Questions at an Edge Strand: Swapping Residues in a Minibinder Against a Methyltransferase Family Protein

The target, a methyltransferase family protein from Paenibacillus (possibly one domain of it), has this sequence: MIWGWLPDNLFDFVIARLLFLHIHDPLLAAREIYRVLKPGGKLVIIDVDDGIFGVVHPDLDVLPTVLKKVANHMAKKGGNRHIGRSVPRLLSQAGFTQIDMDTVTKHSDIHGIAGFKRQFDSKRFAAFFHSGIITEQEYERMSSASEQLFNDTESYAMMLFVMAYGQKPKFEVTGE

The binder we start from, a minibinder of 64 residues, has this one: DDDDDDDLVAIALTLTVKNDDGKERTGIIFFPGSFSVRPIKINGQEILVPSDMDLERVLRILLR

Structure prediction before any mutation:
């Protein structure tokens, strides 16, 4: 559906970053990517799994509760913040081979703590509160702890993403 | 600023890169529409990618 206007066998590679967590029918998306890839073409999916979300210092103790509420909200809208664990099977089901998985990190030693502003900005938490996703107390705790994170000279943040690979066969297999 | 999890407008970037043997590969990157970007150089060409994406690592894997 996403690429219904694109021809078959167009690309040598596709990279999908932080896309599959939002997609209602991720298998359909994987099959469309398979279609637009040339034989032998490769797909990399980089996405989230809240089971390995990451770490922050100083500790943001309300974060697990808020993440769960955000994940539940996204699930009602057809999203999945645990999609990372599903990607290898999605690739297999869509016909990819040579499937492998790795992780990638985003951390404050490379990007500075300021590079995490979007994830820990109080404006984001305010939006969650005003949408009814989190409570006022959770919003206030997130905002206070986030402010401390950005003002503490010894702060550290790291997020992990799943990076999964697949290859479209160089010769299509009949009868599949 | 980067995208959040509850507003999805996907952006697609096409790019052509040369791998180590000089062969050109053409691909597409999909990512959320709200993002911070940074320039990187690929084969002497400067492109704008999401600022927290290690595109060089991903391309090394894809182009081997």
């Amino acid at each position: 559906m996403i690429w219904g206007w694109l021809p078959d066998n167009l690309f040598d590679f596709v990279i999908a970053r932080l896309l599959f967590l939002h997609i209602h029918d991720p298998l359909l998306a994987a099959r469309e990517i398979y279609r637009v890839l040339k034989p032998g073409g490769k797909l990399v999916i980089i996405d989230v799994d809240d089971g390995i979300f990451g770490v922050v210092h100083p500790d943001l103790d309300v974060l697990p509760t808020v993440l769960k509420k955000v994940a539940n909200h996204m699930a009602k809208k057809g999203g999945n913040r645990h999609i990372g664990r599903s990607v290898p099977r999605l690739l297999s089901q869509a016909g990819f081979t040579q499937i492998d998985m790795d992780t990638v990190t985003k951390h404050s030693d490379i990007h500075g703590i300021a590079g995490f502003k979007r994830q820990f900005d109080s404006k984001r938490f305010a939006a969650f509160f005003h949408s009814g996703i989190i409570t006022e107390q959770e919003y206030e705790r997130m905002s206070s702890a986030s402010e401390q994170l950005f003002n503490d000279t010894e702060s550290y943040a790291m997020m992990l993403f799943v990076m999964a690979y697949g290859q479209k066969p160089k010769f299509e297999v009949t009868g599949e | 600023d980067d995208d959040d999890d509850d507003d999805l407008v996907a952006i697609a970037l096409t790019l052509t890169v040369k791998n180590d043997d000089g062969k050109e590969r053409t691909g597409i990157i999909f990512f959320p529409g709200s993002f911070s970007v940074r320039p990187i150089k690929i084969n002497g060409q400067e492109i704008l990618v999401p600022s927290d994406m290690d595109l060089e690592r991903v391309l090394r894997i894809l182009l081997r």

Where do the two meet? Methyltransferases move methyl groups onto other molecules, but our concern is one patch of surface. At its center is a target strand, Phe13 to Arg17, with Phe11 and Asp12 leading in and Leu18 and Leu19 leading out. The binder lays its own strand alongside, and the backbones of binder residues Thr26, Ile28 and Phe30 hydrogen-bond with the target's backbone from Asp12 to Arg17. Around that seam, greasy binder side chains such as Leu15, Val17, Ile29, Val58 and Leu62 cover target residues including Phe13, Ile15 and Val44. Charge works at the rim: the binder's Asp52 faces the target's Arg17 and Lys106, and the binder's Arg57 faces the target's Asp102.

Each effect described here is read from how a structure prediction model scores the interface, so structures and outcomes alike are computed, not measured. Every swap is made on the working design, meaning the best design so far.

Begin in the acidic tail at the front of the binder, where Asp5 has no steady contact with the target. What is the net effect on binding when the working design is altered to give the p.Asp5Ile variant? No net effect is predicted, and the working design stays as it was. The new isoleucine does find a partner, the target's Phe128, as one greasy side chain may do with another. Elsewhere, though, binder Asp52 loses its salt bridge with target Lys106 and binder Met53 loses its contact with Ile15. Perhaps the gain and the losses offset each other.

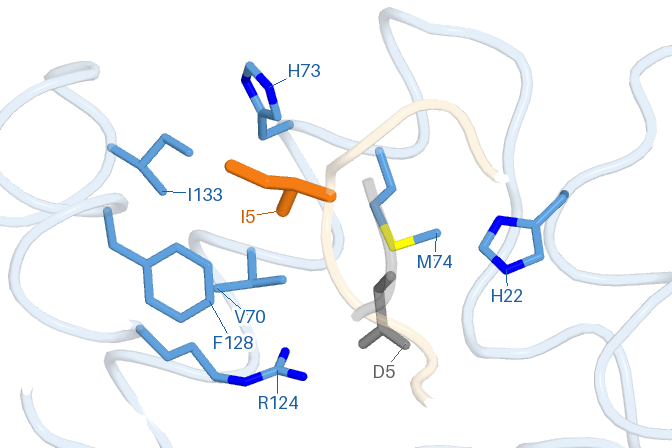
Close-up of p.Asp5Ile, with the old side chain in gray, the new one in orange and target residues in blue, among them His22, His73, Arg124 and Phe128. Dashes in these pictures mark polar contacts in a single prediction; a bond that most other predictions lack is treated as absent in the text.

Next door is Asp4, also without a steady contact. Would p.Asp4Asn disrupt binding to the target? No, predicted binding looks undisturbed, and the swap is not carried forward. Asparagine is about the same size as aspartate but has no charge. Neither residue holds on to anything in the target, which probably explains why the change goes unnoticed.

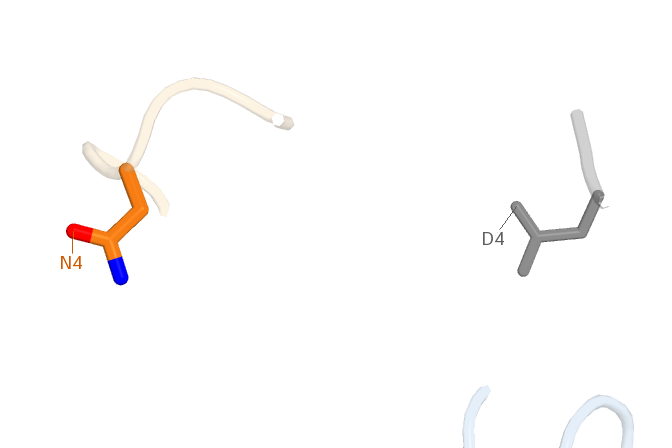
Close-up of p.Asp4Asn, with no target residue close enough to be drawn.

One step further out sits Asp3, which only grazes the target's Arg118. Does p.Asp3Tyr cost us anything in binding to the target? No cost is expected; binding holds, and the working design is kept. The tyrosine reaches target residues His73 and Phe128, both aromatic like itself. Yet the new contacts bring no predicted gain, and the contacts alone don't tell us why.

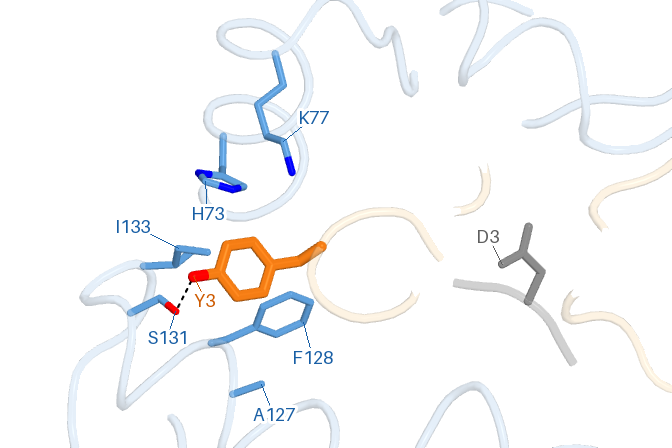
Close-up of p.Asp3Tyr, with target residues His73, Lys77 and Phe128 among those drawn.

Now move to the binder's first strand, where Thr14 makes only slight contact with the target's Phe11. Would p.Thr14Tyr be considered an affinity-maturing change? No, predicted affinity stays flat, and the swap is left behind. The larger aromatic side chain does rest against Phe11, where threonine hardly reached. So a fuller contact appears without a better ranking, a reminder that touching more is not the same as binding better.

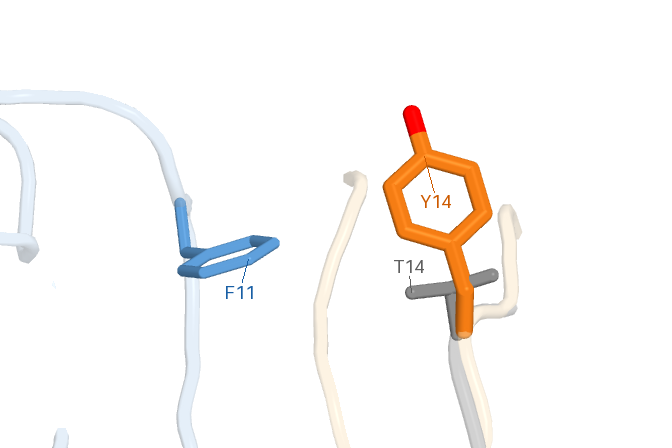
Close-up of p.Thr14Tyr beside the target's Phe11.

Back in the tail, Asp6 touches nothing steadily. Does p.Asp6Glu hurt the binder's binding? No, it is essentially unchanged by the model's reckoning, and the working design stands. Glutamate keeps the negative charge and adds a little length, but it finds no steady partner either. With no contact before or after, a flat result is what we might expect.

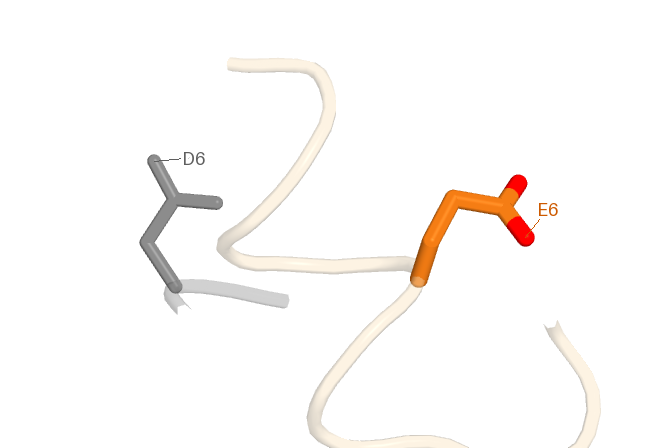
Close-up of p.Asp6Glu, with no target residue close enough to be drawn.

Leu8 is different, because it rests against the target's His22. What is the net effect on binding when the working design is altered to give the p.Leu8Ile variant? None, according to the prediction, and leucine remains in place. Isoleucine has the same number of carbons, branched differently, and it keeps the contact with His22. Two greasy side chains of equal size probably serve this spot equally well.

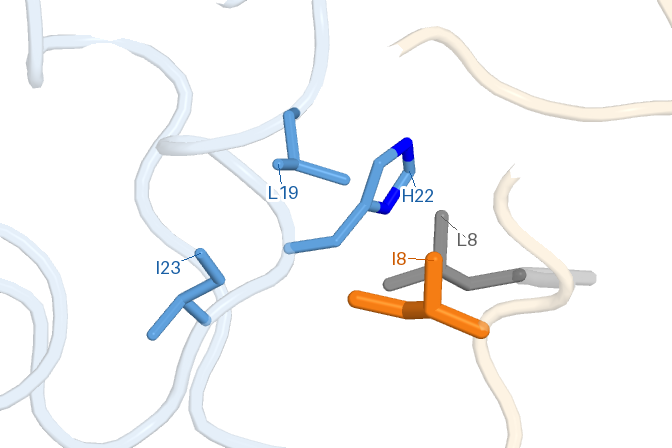
Close-up of p.Leu8Ile, with target residues Leu19, His22 and Ile23.

Return to Asp3, this time with a small polar replacement. Would p.Asp3Ser disrupt binding to the target? No, modelled binding looks undisturbed, and aspartate stays in the working design. The serine forms a hydrogen bond with the target's Arg81, and elsewhere binder Phe35 comes to lie against Arg17. Neither contact lifts the ranking. Acid, aromatic or small and polar, this position gives much the same answer, perhaps because it sits at the margin of the interface.

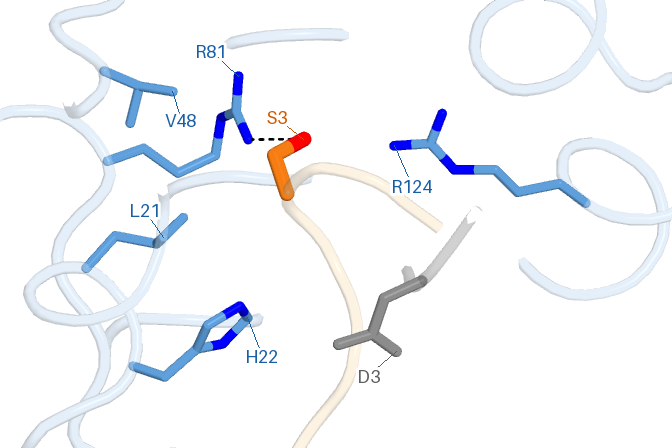
Close-up of p.Asp3Ser, with target residues His22, Arg81 and Arg124 among those drawn.

What about a residue with plenty to do? Arg57, on the binder's helix, has a salt bridge with the target's Asp102, a hydrogen bond from its side chain to the backbone of Thr103, and contact with Val104. Does p.Arg57Lys cost us anything in binding to the target? No cost is predicted; binding holds, and arginine is retained. Lysine, also positively charged, keeps all three contacts and adds Met163. Around it, binder Pro50 gains Arg17, Ile61 gains a backbone hydrogen bond to Lys42, and Leu59 lets go of Phe13. Keeping the positive charge likely accounts for much of the calm.

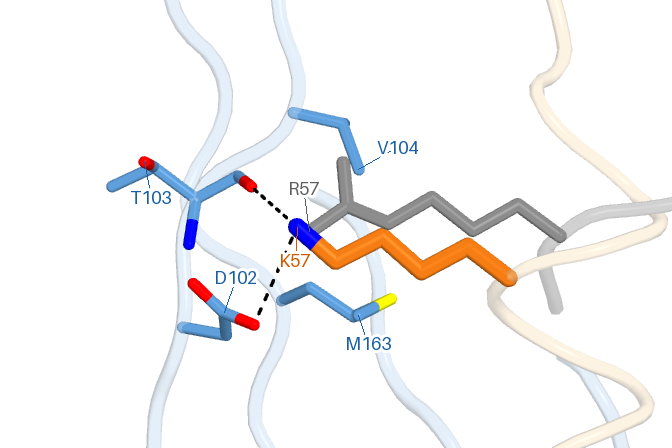
Close-up of p.Arg57Lys, with target residues Asp102, Thr103, Val104 and Met163.

On the binder's second strand, Glu24 lies near the target's Asp12 without really engaging it. Would p.Glu24Trp be considered an affinity-maturing change? No, affinity is expected to stay flat, and the working design does not change. For all its size, the tryptophan makes no more of Asp12 than glutamate did. Elsewhere, Ser34's backbone gains a hydrogen bond to Arg118 and Phe35 gains contact with Arg17. A large aromatic ring is of little use, it seems, if it has nothing to lean on.

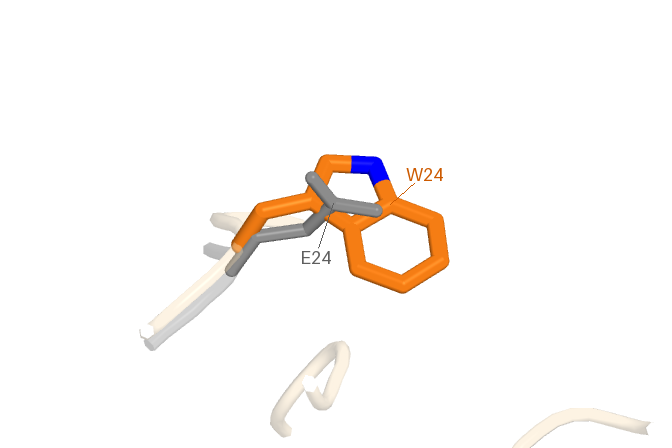
Close-up of p.Glu24Trp, with no target residue close enough to be drawn.

Stay on that strand and look at Gly27, between two residues whose backbones pair with the target. It has only light contact with Phe11 and Phe13. Does p.Gly27Tyr hurt the binder's binding? Yes, and the predicted harm is large; the swap is dropped. The model can no longer place the tyrosine variant against the target with any confidence, so there are no new contacts to interpret. A likely reason is size: glycine has no side chain beyond a hydrogen, and a bulky ring here may leave too little room for the strands to meet.

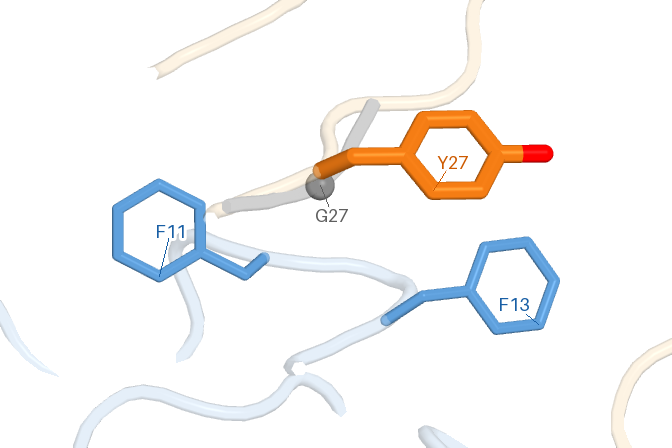
Close-up of p.Gly27Tyr, with target residues Phe11 and Phe13.

Two places earlier is Arg25, lying over the target's Asp12 and Phe13. What is the net effect on binding when the working design is altered to give the p.Arg25Lys variant? A net gain is predicted, so lysine is carried forward in the working design. And what has changed in the contacts? Nothing we can list: lysine covers the same Asp12 and Phe13, with the same positive charge near the acid. The contacts don't explain the improvement.

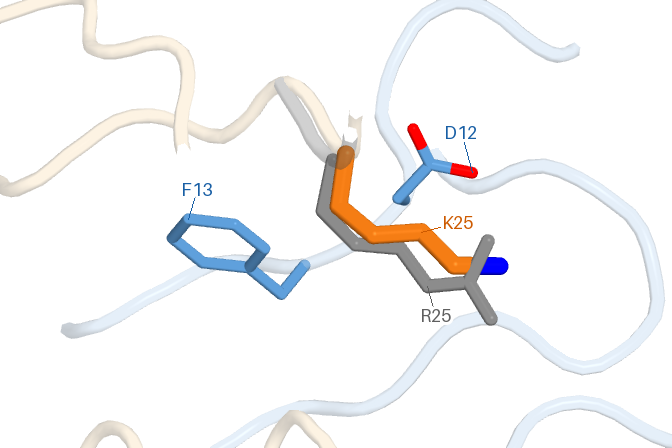
Close-up of p.Arg25Lys, with target residues Asp12 and Phe13.

With Lys25 in place, go back to Leu8 and try a harsher replacement. Would p.Leu8Asp disrupt binding to the target? No, binding looks undisturbed in the prediction, and leucine stays. The aspartate is smaller and charged, and little remains of the contact with His22. So leucine, isoleucine and aspartate all rank alike here, which suggests that the His22 contact contributes little to the prediction.

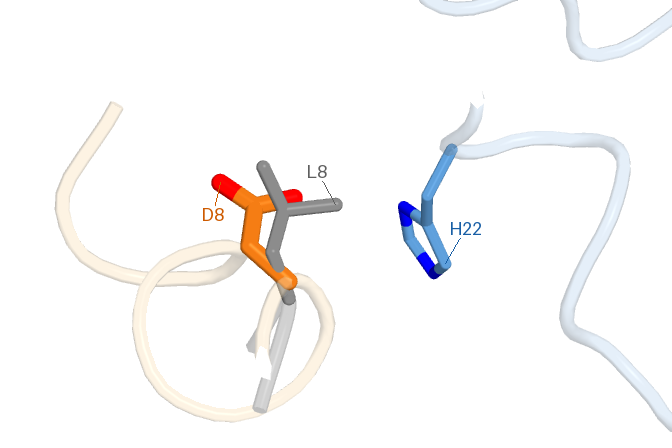
Close-up of p.Leu8Asp beside the target's His22.

If lysine can stand in for Arg57, can almost nothing stand in for it? Does p.Arg57Ala cost us anything in binding to the target? No cost is computed; binding holds, though the working design keeps its arginine. Alanine gives up both the salt bridge with Asp102 and the hydrogen bond to the backbone of Thr103, and has no steady contact in their place. An exposed salt bridge often earns little, since both charges must give up water to form it, and that may be the case here.

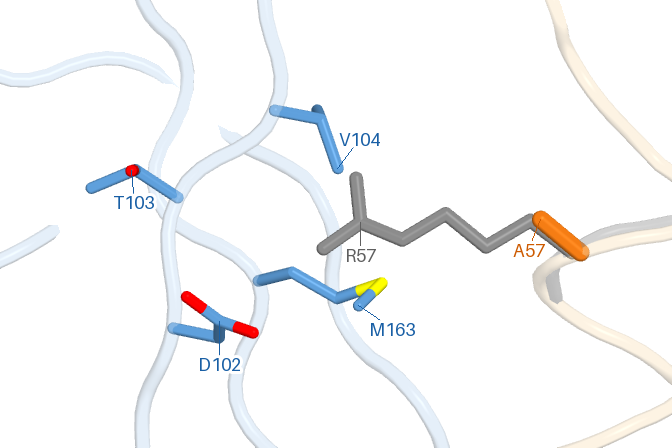
Close-up of p.Arg57Ala, with target residues Asp102, Thr103, Val104 and Met163.

Further along the helix, Leu62 covers four target residues: Phe13, Ile15, Lys42 and Val44. Would p.Leu62Ala be considered an affinity-maturing change? Yes, it is predicted to mature affinity, and alanine joins Lys25 in the working design. That may surprise you, because alanine keeps only Phe13 of the four. But its neighbors pick up contacts: Val58 reaches Ile46, and the backbone of Ile61 hydrogen-bonds to Lys42. Perhaps the smaller side chain lets the helix settle better against the target.

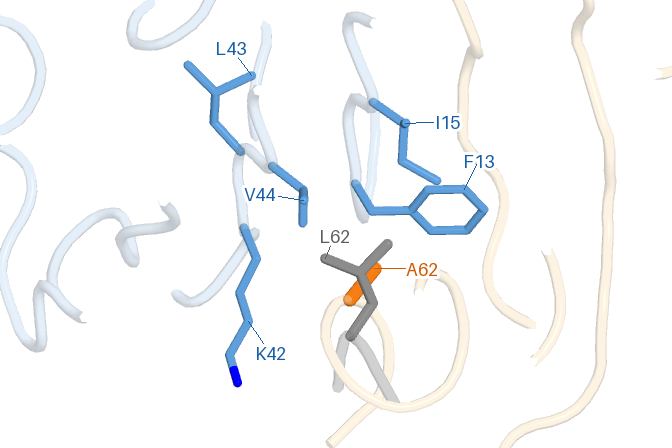
Close-up of p.Leu62Ala, with target residues Phe13, Ile15, Lys42, Leu43 and Val44.

Now the strand at the center again. Phe30 touches the target's Trp3, Val14 and Leu19, while its backbone pairs with Ile15 and Arg17. Does p.Phe30Met hurt the binder's binding? No, it is predicted to help, and methionine enters the working design. The backbone pairing is untouched and so is the contact with Trp3, while those with Val14 and Leu19 go. Leu19 is not left bare, however, since binder residues Ala10 and Pro32 now cover it. A slimmer, more flexible side chain may make room for them.

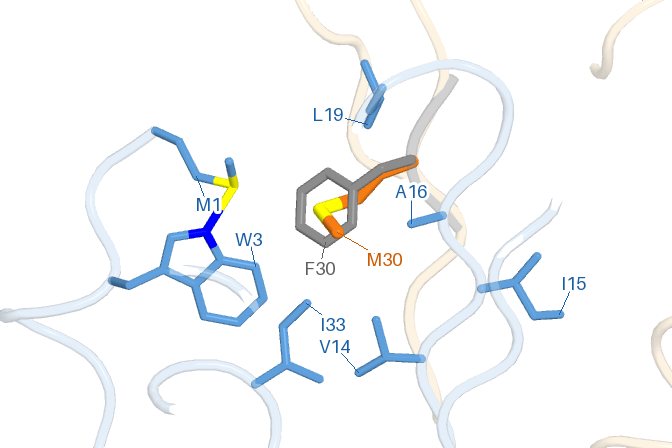
Close-up of p.Phe30Met, with target residues Trp3, Val14, Ile15 and Leu19 among those drawn.

Consider, then, Asp52, with salt bridges to both Arg17 and Lys106. What is the net effect on binding when the working design is altered to give the p.Asp52Asn variant? A net loss is predicted, and aspartate is kept. Asparagine is nearly the same size but uncharged. Both salt bridges disappear, leaving a backbone hydrogen bond to Arg17. Other acids find partners, Asp2 with Lys106 and Asp4 with Arg81, while Ala10, Val17 and Phe35 each lose a greasy contact. The simplest inference is that two basic target residues favor a negative charge at this spot.

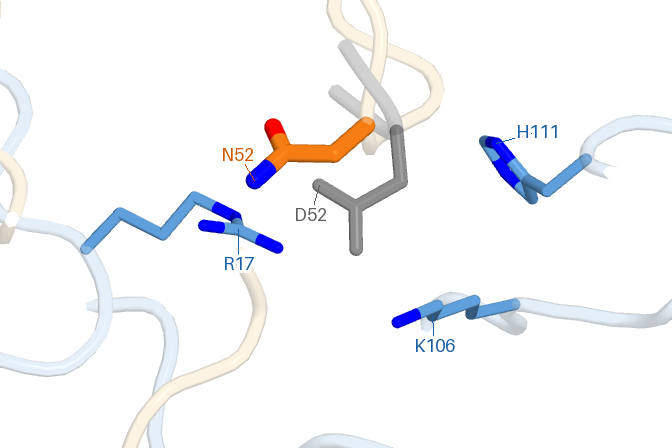
Close-up of p.Asp52Asn, with target residues Arg17, Lys106 and His111.

So where do the trials leave us? The best design carries three swaps, p.Arg25Lys, p.Leu62Ala and p.Phe30Met, and together they are predicted to rank far better than the starting design. Its sequence is: DDDDDDDLVAIALTLTVKNDDGKEKTGIIMFPGSFSVRPIKINGQEILVPSDMDLERVLRIALR

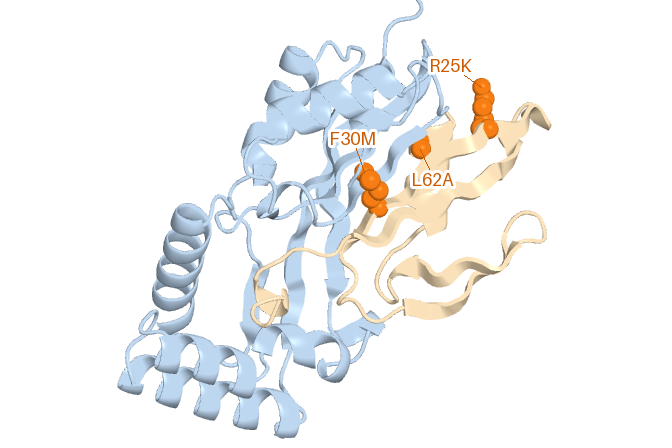
The whole final complex, with the target in pale blue, the binder in pale orange, and the side chains that differ from the start as orange spheres.

What, then, does this target want from a binder? First, a strand to run beside Phe13 to Arg17. In the best design the backbones of Thr26, Ile28 and Met30 make that pairing, and the predictions favor leaving Gly27 between them free of bulk, as tyrosine there is the most damaging swap tried.

Second, greasy side chains that fit rather than fill. Leu15, Val17, Ile29 and Val58 cover Phe13, Ile15 and their neighbors, though none of these four was itself swapped. Where size was tested, the predictions favor methionine over phenylalanine at position 30 and alanine over leucine at position 62. Choose a side chain that leaves its neighbors room, and don't judge it by its own contacts alone.

Third, charge in the right place. Position 52 wants an acid facing Arg17 and Lys106, and losing that charge is predicted to weaken binding. Position 25 does better with lysine than arginine, for reasons the contacts don't show. Position 57 is more forgiving: its salt bridge with Asp102 looks valuable, yet lysine and alanine both rank level with arginine.

Finally, know where effort is unlikely to pay. The swaps tried at positions 3 to 6, 8, 14 and 24 leave the prediction about where it was, even when they add a contact. For a next round, the predictions favor protecting the strand pairing and Asp52, and looking for better-fitting side chains around them.